Q: The target is a putative quinol monooxygenase from Actinomycetes, possibly just one domain, with the sequence MILITKFHARSNEAAAELRRRLLTTAASVPAETGNLGYEVCELEGRPEILYVVESWQTAVDAAGHVRRMEESGAIAGVLPLLAEPLSTTTLDTIPGERSS

The starting nanobody, numbered sequentially along its chain, is QVQLVESGGGSVQAGGSLRLSCAASGRTLSTYIVAWFRQAPGKERENVAVILPRTGSTYYAESVKGRFTISRDNAKNTVYLQMNSLKPEDTAVYYCAAFLLYPDDYSDGGTSHYWGQGTQVTVSS

Co-folded model of the target and the binder:
Amino acid sequence: MILITKFHARSNEAAAELRRRLLTTAASVPAETGNLGYEVCELEGRPEILYVVESWQTAVDAAGHVRRMEESGAIAGVLPLLAEPLSTTTLDTIPGERSS
Amino acid sequence: QVQLVESGGGSVQAGGSLRLSCAASGRTLSTYIVAWFRQAPGKERENVAVILPRTGSTYYAESVKGRFTISRDNAKNTVYLQMNSLKPEDTAVYYCAAFLLYPDDYSDGGTSHYWGQGTQVTVSS
Repeated sequence: MILITKFHARSNEAAAELRRRLLTTAASVPAETGNLGYEVCELEGRPEILYVVESWQTAVDAAGHVRRMEESGAIAGVLPLLAEPLSTTTLDTIPGERSS
Repeated sequence: QVQLVESGGGSVQAGGSLRLSCAASGRTLSTYIVAWFRQAPGKERENVAVILPRTGSTYYAESVKGRFTISRDNAKNTVYLQMNSLKPEDTAVYYCAAFLLYPDDYSDGGTSHYWGQGTQVTVSS
């Protein structure tokens, strides 16, 4: 399961703080149950727009991570930095096939 | 489908108070993060207040701390923004937004957030 979350910072100063907070989170997420990846990215040419790309084994694991971020105050800490609400896209991976 | 309708905007003198309402239909707001944003002419839209669904925790922009209070009434499916000690710089269109943190309800084709149409607040000196 893949989550893609857009973080549109309200200013360049907010983007710098947002980047710092997200990278701090990214350092600890690989230890969480079911995490397969956690990447902090910026939009090419638009560094005030950040994306976090997450990979999780199950939807329950992804939901658990989100609950922990809410409970720790991490979500609350980034919301004042935004120009718009968080926008999350949820994707299921299509299993790879062996080519013949 | 979720529809959000703001109300309670208007004109008030500096130092006055207004209470904005964000009423939802189609779905209950009880599992959504609800936020108020505002946009003044010539400025970028900014978040002013947030209320979280599970903890009920509230967060405010520095410019409104101590003056604005966000609250939730799940029985009325409504979120409020109480605005006290209003200043001319609070003049803006105020928007209610509702969004989900986790992926368990994407019945609207993967849409994770909804906006209201906005309500005007004008504070005169």

A: However plausible, all the structures and binding effects here are computed, not measured.

Q: The first round is L52R+R54Y, in the binder's CDR2. L52 grazes target E70 and L79, while R54 rests against the like-charged target R67. Is binding predicted to stay intact?

A: Yes, essentially untouched. R52 only brushes target E70 and A76, Y54 finds no steady partner, and binder Y59 leaves target A76. Any relief from charge repulsion may be offset by lost packing. The starting design stays.

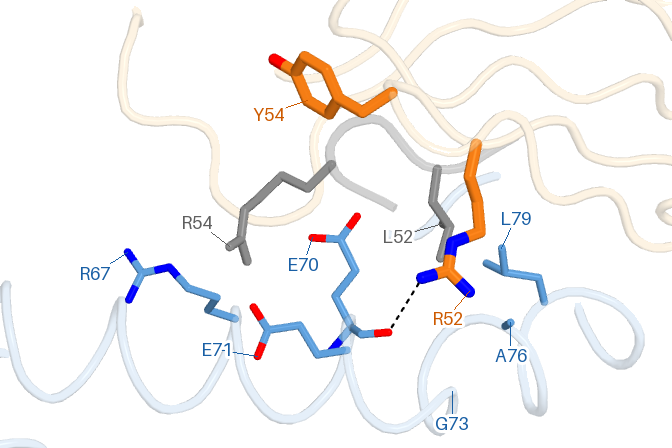
L52R+R54Y near target R67, E70 and A76, with old side chains gray, new ones orange and target residues blue. Dashes in these pictures mark polar contacts in a single prediction; some don't hold up in repeat predictions, and the text doesn't count them.

Q: Binder Y59, also in CDR2, packs against target A76. With Y59G, does predicted binding drop?

A: No, it holds steady. Glycine hardly reaches target A76 or P80, and binder W115 loses target E84. However, binder N47 gains a hydrogen bond to target L79's backbone, and binder V50 and L52 meet target P80 and I75, respectively. These shifts may compensate for the missing ring. Y59G is not kept.

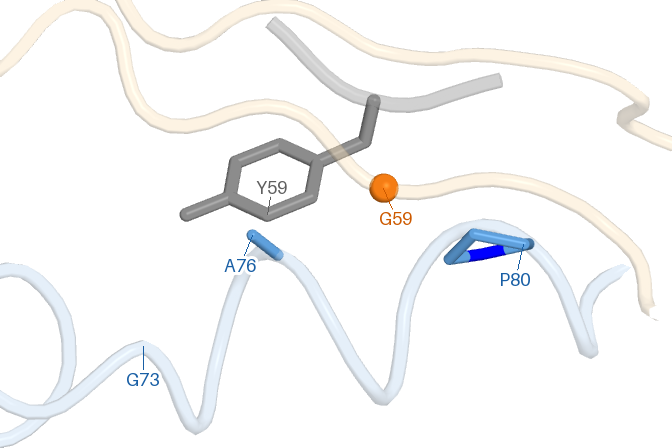
Y59G beside target A76 and P80.

Q: Next is L52F+S112F. Binder L52 skims target E70 and L79; S112, in CDR3, touches target T88 and hydrogen-bonds to its backbone. What is the predicted impact?

A: Computed binding strength increases. F52 lies against target E70, I75 and A76, while F112 only grazes T88. Binder Y102 now touches target T90, and binder P103 and Y106 form backbone-mediated hydrogen bonds with it. The larger ring at 52 plausibly covers the helical surface better, though neither replacement can be credited alone. This becomes the best design so far.

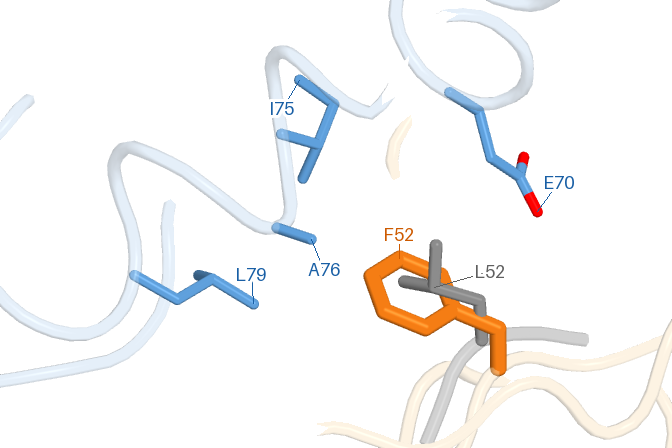
L52F beside target E70, I75 and A76.

Q: Binder F99, in CDR3, sits against target L79, P85 and L86. After F99L, does modelled binding go down?

A: Yes, steeply, and no reliable bound arrangement emerges. Leucine is still hydrophobic, so this nonpolar patch probably needs the ring's size or flat shape. F99 stays.

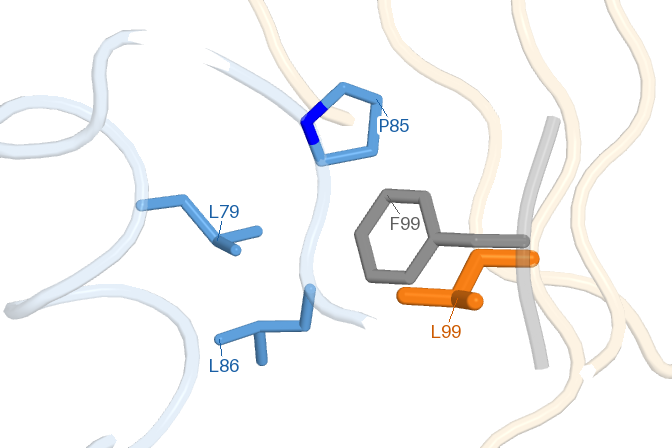
F99L among target L79, P85 and L86.

Q: Nearby, binder L101 contacts target V66, E70 and I75. Does L101F leave predicted binding intact?

A: No, it severely impairs it, leaving the docking uncertain. A rigid ring may not fit against these helical residues as branched leucine does. L101 stays.

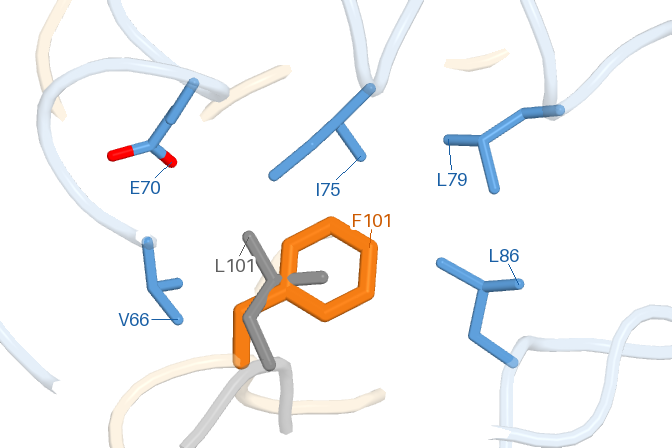
L101F near target V66, E70 and I75.

Q: In CDR3, binder P103 leans on target T88, and its backbone hydrogen-bonds to target T90. With P103A, is binding expected to drop?

A: Yes, it drops, and the binder's placement becomes unclear. Alanine can make the same backbone bond, so proline likely contributes packing or holds the loop in shape against the target strand. It is retained.

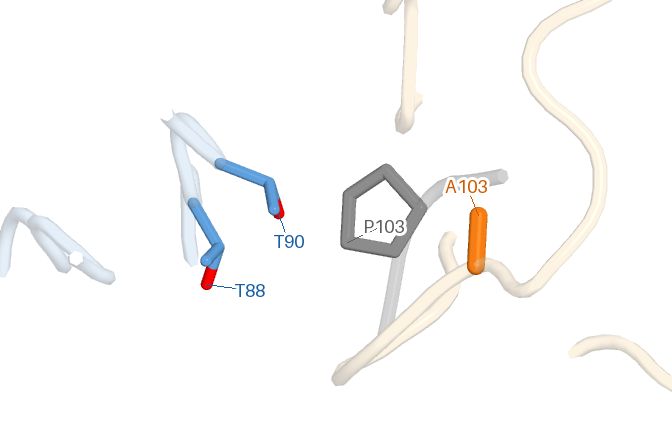
P103A beside target T88 and T90.

Q: Binder Y102, in CDR3, touches target L3, A62, A63, V66 and T90. How does Y102M affect computed binding strength?

A: It increases in the prediction. M102 keeps to target A62, A63 and V66, and binder L101 gains a backbone hydrogen bond to target T88. A slimmer, flexible, nonpolar side chain may let the loop settle closer to the strand. This is now the best design so far.

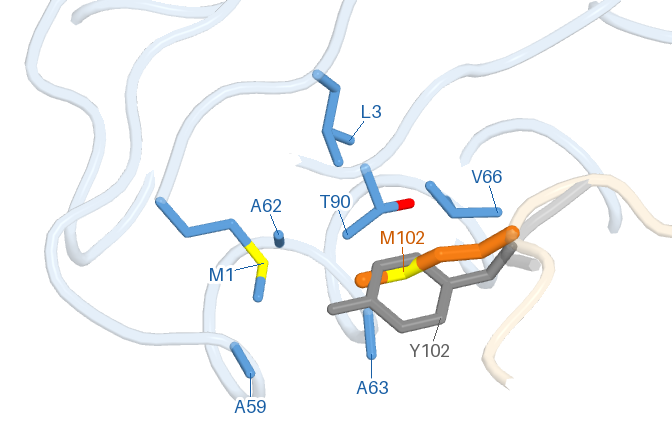
Y102M near target L3, A62, A63 and V66.

Q: Binder R54 now forms a salt bridge with target E71, and M102 covers target A62, A63 and V66. After R54E+M102K, does predicted binding go down?

A: Yes, sharply, with no dependable model of the complex. Glutamate would face a like charge, and lysine would bring a charge onto a nonpolar patch. Either could be responsible, and both are discarded.

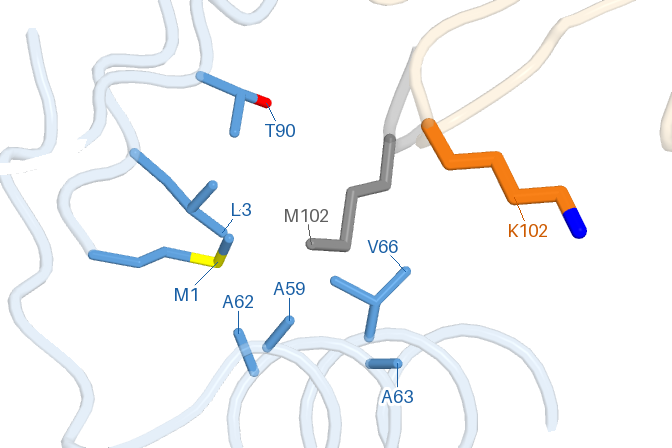
M102K near target A62, A63 and V66.

Q: Binder F52 covers target E70, I75 and A76, while Y106, in CDR3, hydrogen-bonds to the backbone of target T88 and T90. Does F52H+Y106T preserve modelled binding?

A: No, it greatly impairs it, and no convincing placement is found. Histidine is more polar than phenylalanine, and threonine is probably too short to reach the strand, but their effects cannot be separated. Neither is kept.

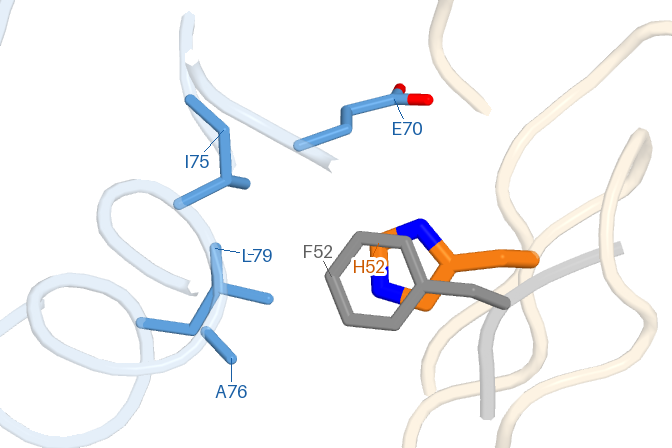
F52H beside target E70, I75 and A76.

Q: Consider F52P+L101Y. Binder F52 has those same contacts; L101 touches target V66, E70, I75 and L86, with its backbone bonded to T88. Does predicted binding drop?

A: Yes, it drops heavily, and the bound geometry is unresolved. Tyrosine may crowd position 101, as phenylalanine seemed to, while proline could distort CDR2 and forfeit the ring's packing. The pair is set aside.

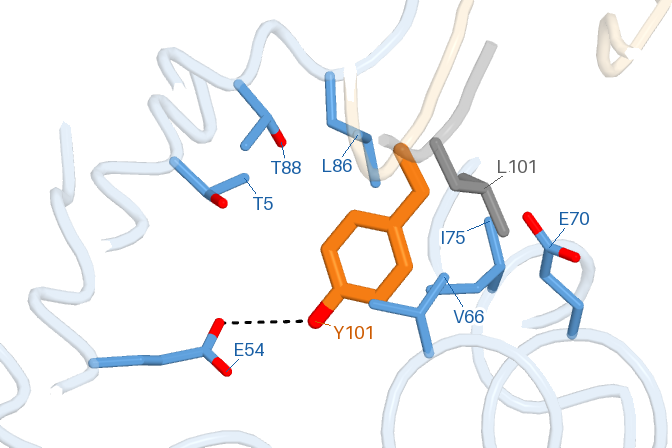
L101Y near target V66, E70, I75 and L86.

Q: Binder F99 lies on target L79, P85 and L86, and L101 adjoins it on V66, E70, I75 and L86. What impact is expected from F99L+L101D?

A: Predicted binding strength decreases greatly, with no trustworthy docking. Aspartate seems ill suited to nonpolar neighbors and the acidic target E70, but F99L was already very damaging alone, so aspartate's share is unknown. Both original residues remain.

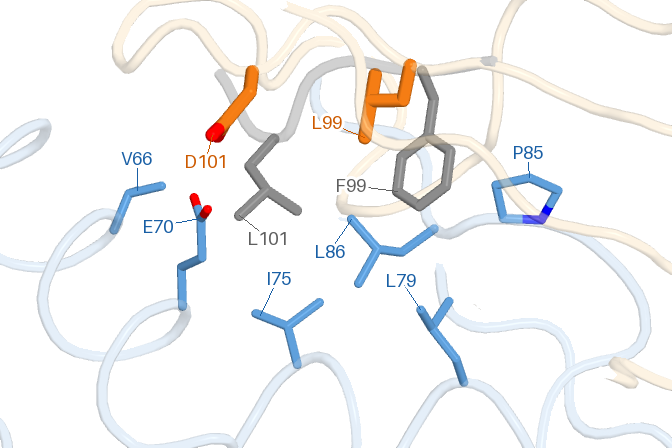
F99L+L101D laid onto the earlier design's pose, near target V66, I75, L79 and L86.

Q: Binder H113, in CDR3, touches target P85 and S87, hydrogen-bonding to S87 and the backbone of P85 and L86. After H113Y, does computed binding go down?

A: No, it stays level. Y113 hydrogen-bonds to target E84 and rests on E84, P85 and S87, while binder F112 leaves target T88. The new contacts apparently balance the old. The replacement is not carried forward.

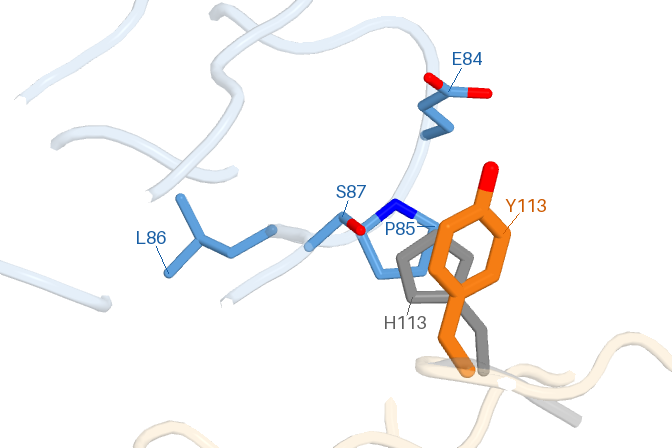
H113Y along target E84, P85 and S87.

Q: Now take L101M+Y106F. Binder L101 sits against target V66, E70, I75 and L86, and Y106 bonds to the backbone of target T88 and T90. Is predicted binding left intact?

A: No, it is impaired. M101 keeps leucine's contacts, including the backbone bond to target T88. F106 touches target T90 but lacks the hydroxyl for hydrogen bonding. That loss is the likelier cause, although methionine may contribute. Neither is adopted.

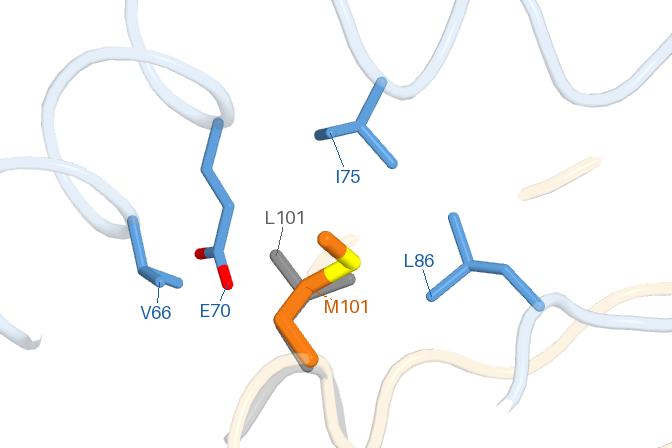
L101M among target V66, E70, I75 and L86.

Q: Binder Y106 bonds to target T88 and T90, and H113 to target P85, L86 and S87. With Y106D+H113N, does modelled binding drop?

A: Yes, it drops. D106 has no lasting contact, N113 merely skims histidine's partners, and binder F112 loses target S87 and T89. Both new side chains are polar but perhaps too short to bridge the gap. The best design so far stands.

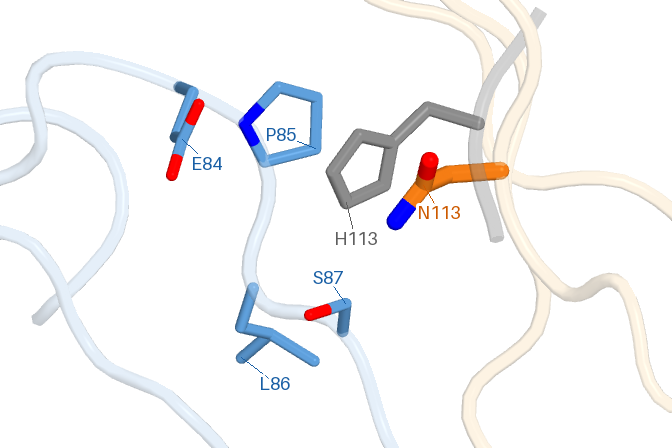
H113N beside target P85, L86 and S87.

Q: Binder P53, in CDR2, lightly touches target E70, while H113 still engages target P85, L86 and S87. What is the predicted impact of P53S+H113Q?

A: Computed binding strength increases. S53 has no stable contact, and Q113 keeps only the packing and backbone hydrogen bond with target P85. Binder R54 gains packing against target R67 and E71, while binder F112 leaves target S87, T88 and T89. Removing proline might let CDR2 adjust, but the contacts do not clearly explain the gain. Both replacements enter the best design so far.

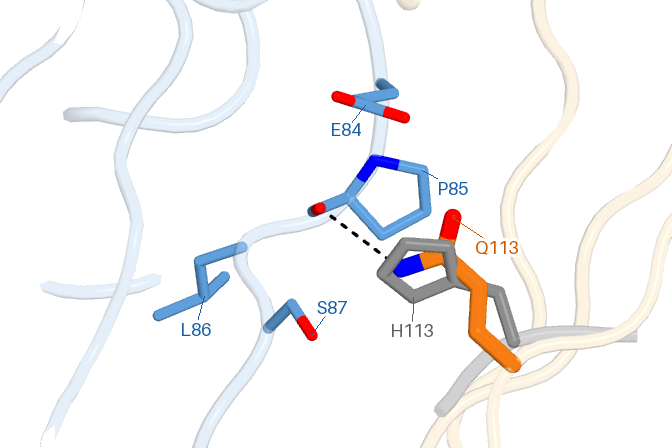
H113Q beside target P85, L86 and S87.

Q: Binder F52 rests on target E70, I75 and A76, and Y106 hydrogen-bonds to target T90's backbone. After F52M+Y106R, is binding expected to go down?

A: Yes, it goes far down. M52 touches the same residues, but R106 finds no steady partner. Binder R54 loses its packing and salt bridge with target E71, and binder F99 loses target L86. Losing either ring may unsettle the wider interface. Both replacements are dropped.

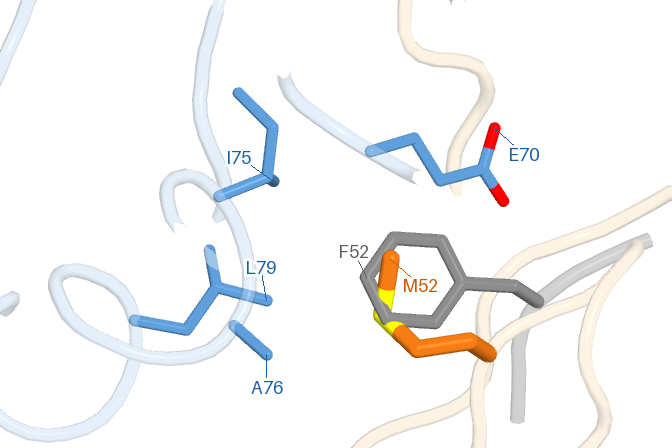
F52M beside target E70, I75 and A76.

Q: Which design is best overall?

A: The one carrying L52F+P53S+Y102M+S112F+H113Q. It is predicted to bind far better than the start, with moderate confidence in its interface. Its sequence is QVQLVESGGGSVQAGGSLRLSCAASGRTLSTYIVAWFRQAPGKERENVAVIFSRTGSTYYAESVKGRFTISRDNAKNTVYLQMNSLKPEDTAVYYCAAFLLMPDDYSDGGTFQYWGQGTQVTVSS

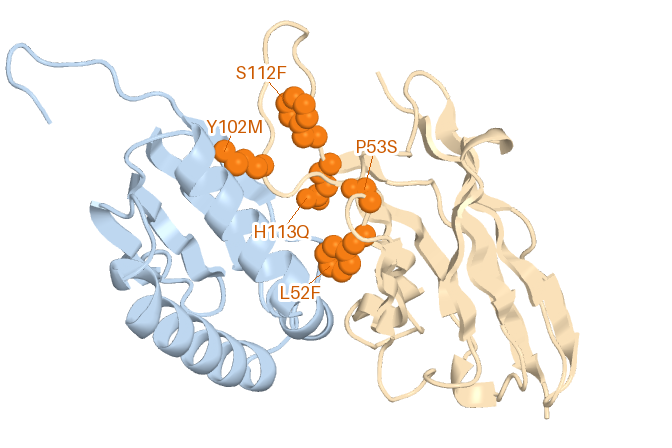
The final complex, with the target pale blue, the binder pale orange and side chains that differ from the start as orange spheres.

Q: What does this target want from a binder?

A: The predictions favor closely fitted hydrophobic side chains in CDR3: phenylalanine at 99 against target L79, P85 and L86, leucine at 101 against V66, I75 and L86, and methionine at 102 against L3, A62 and A63. Binder framework residues F37 and W115 add packing around target E84 and P85.

Along the target strand, they favor backbone hydrogen bonds from binder L101 and P103 to T88 and T90, and tyrosine at 106 reaching T90's backbone. Every variant lacking that tyrosine fares worse, though each carries another replacement.

In CDR2, they favor phenylalanine at 52 over target E70, I75 and A76, with binder R54 pairing with target E70 and E71. F52, like S53, F112 and Q113, is supported only in combination. Binder positions 59 and 113 look more tolerant, accepting glycine and tyrosine, respectively.

The predictions argue against shrinking F99, putting a ring at 101 or trading P103 for alanine, and less conclusively against charges at 101 and 102 or an acidic residue at 54.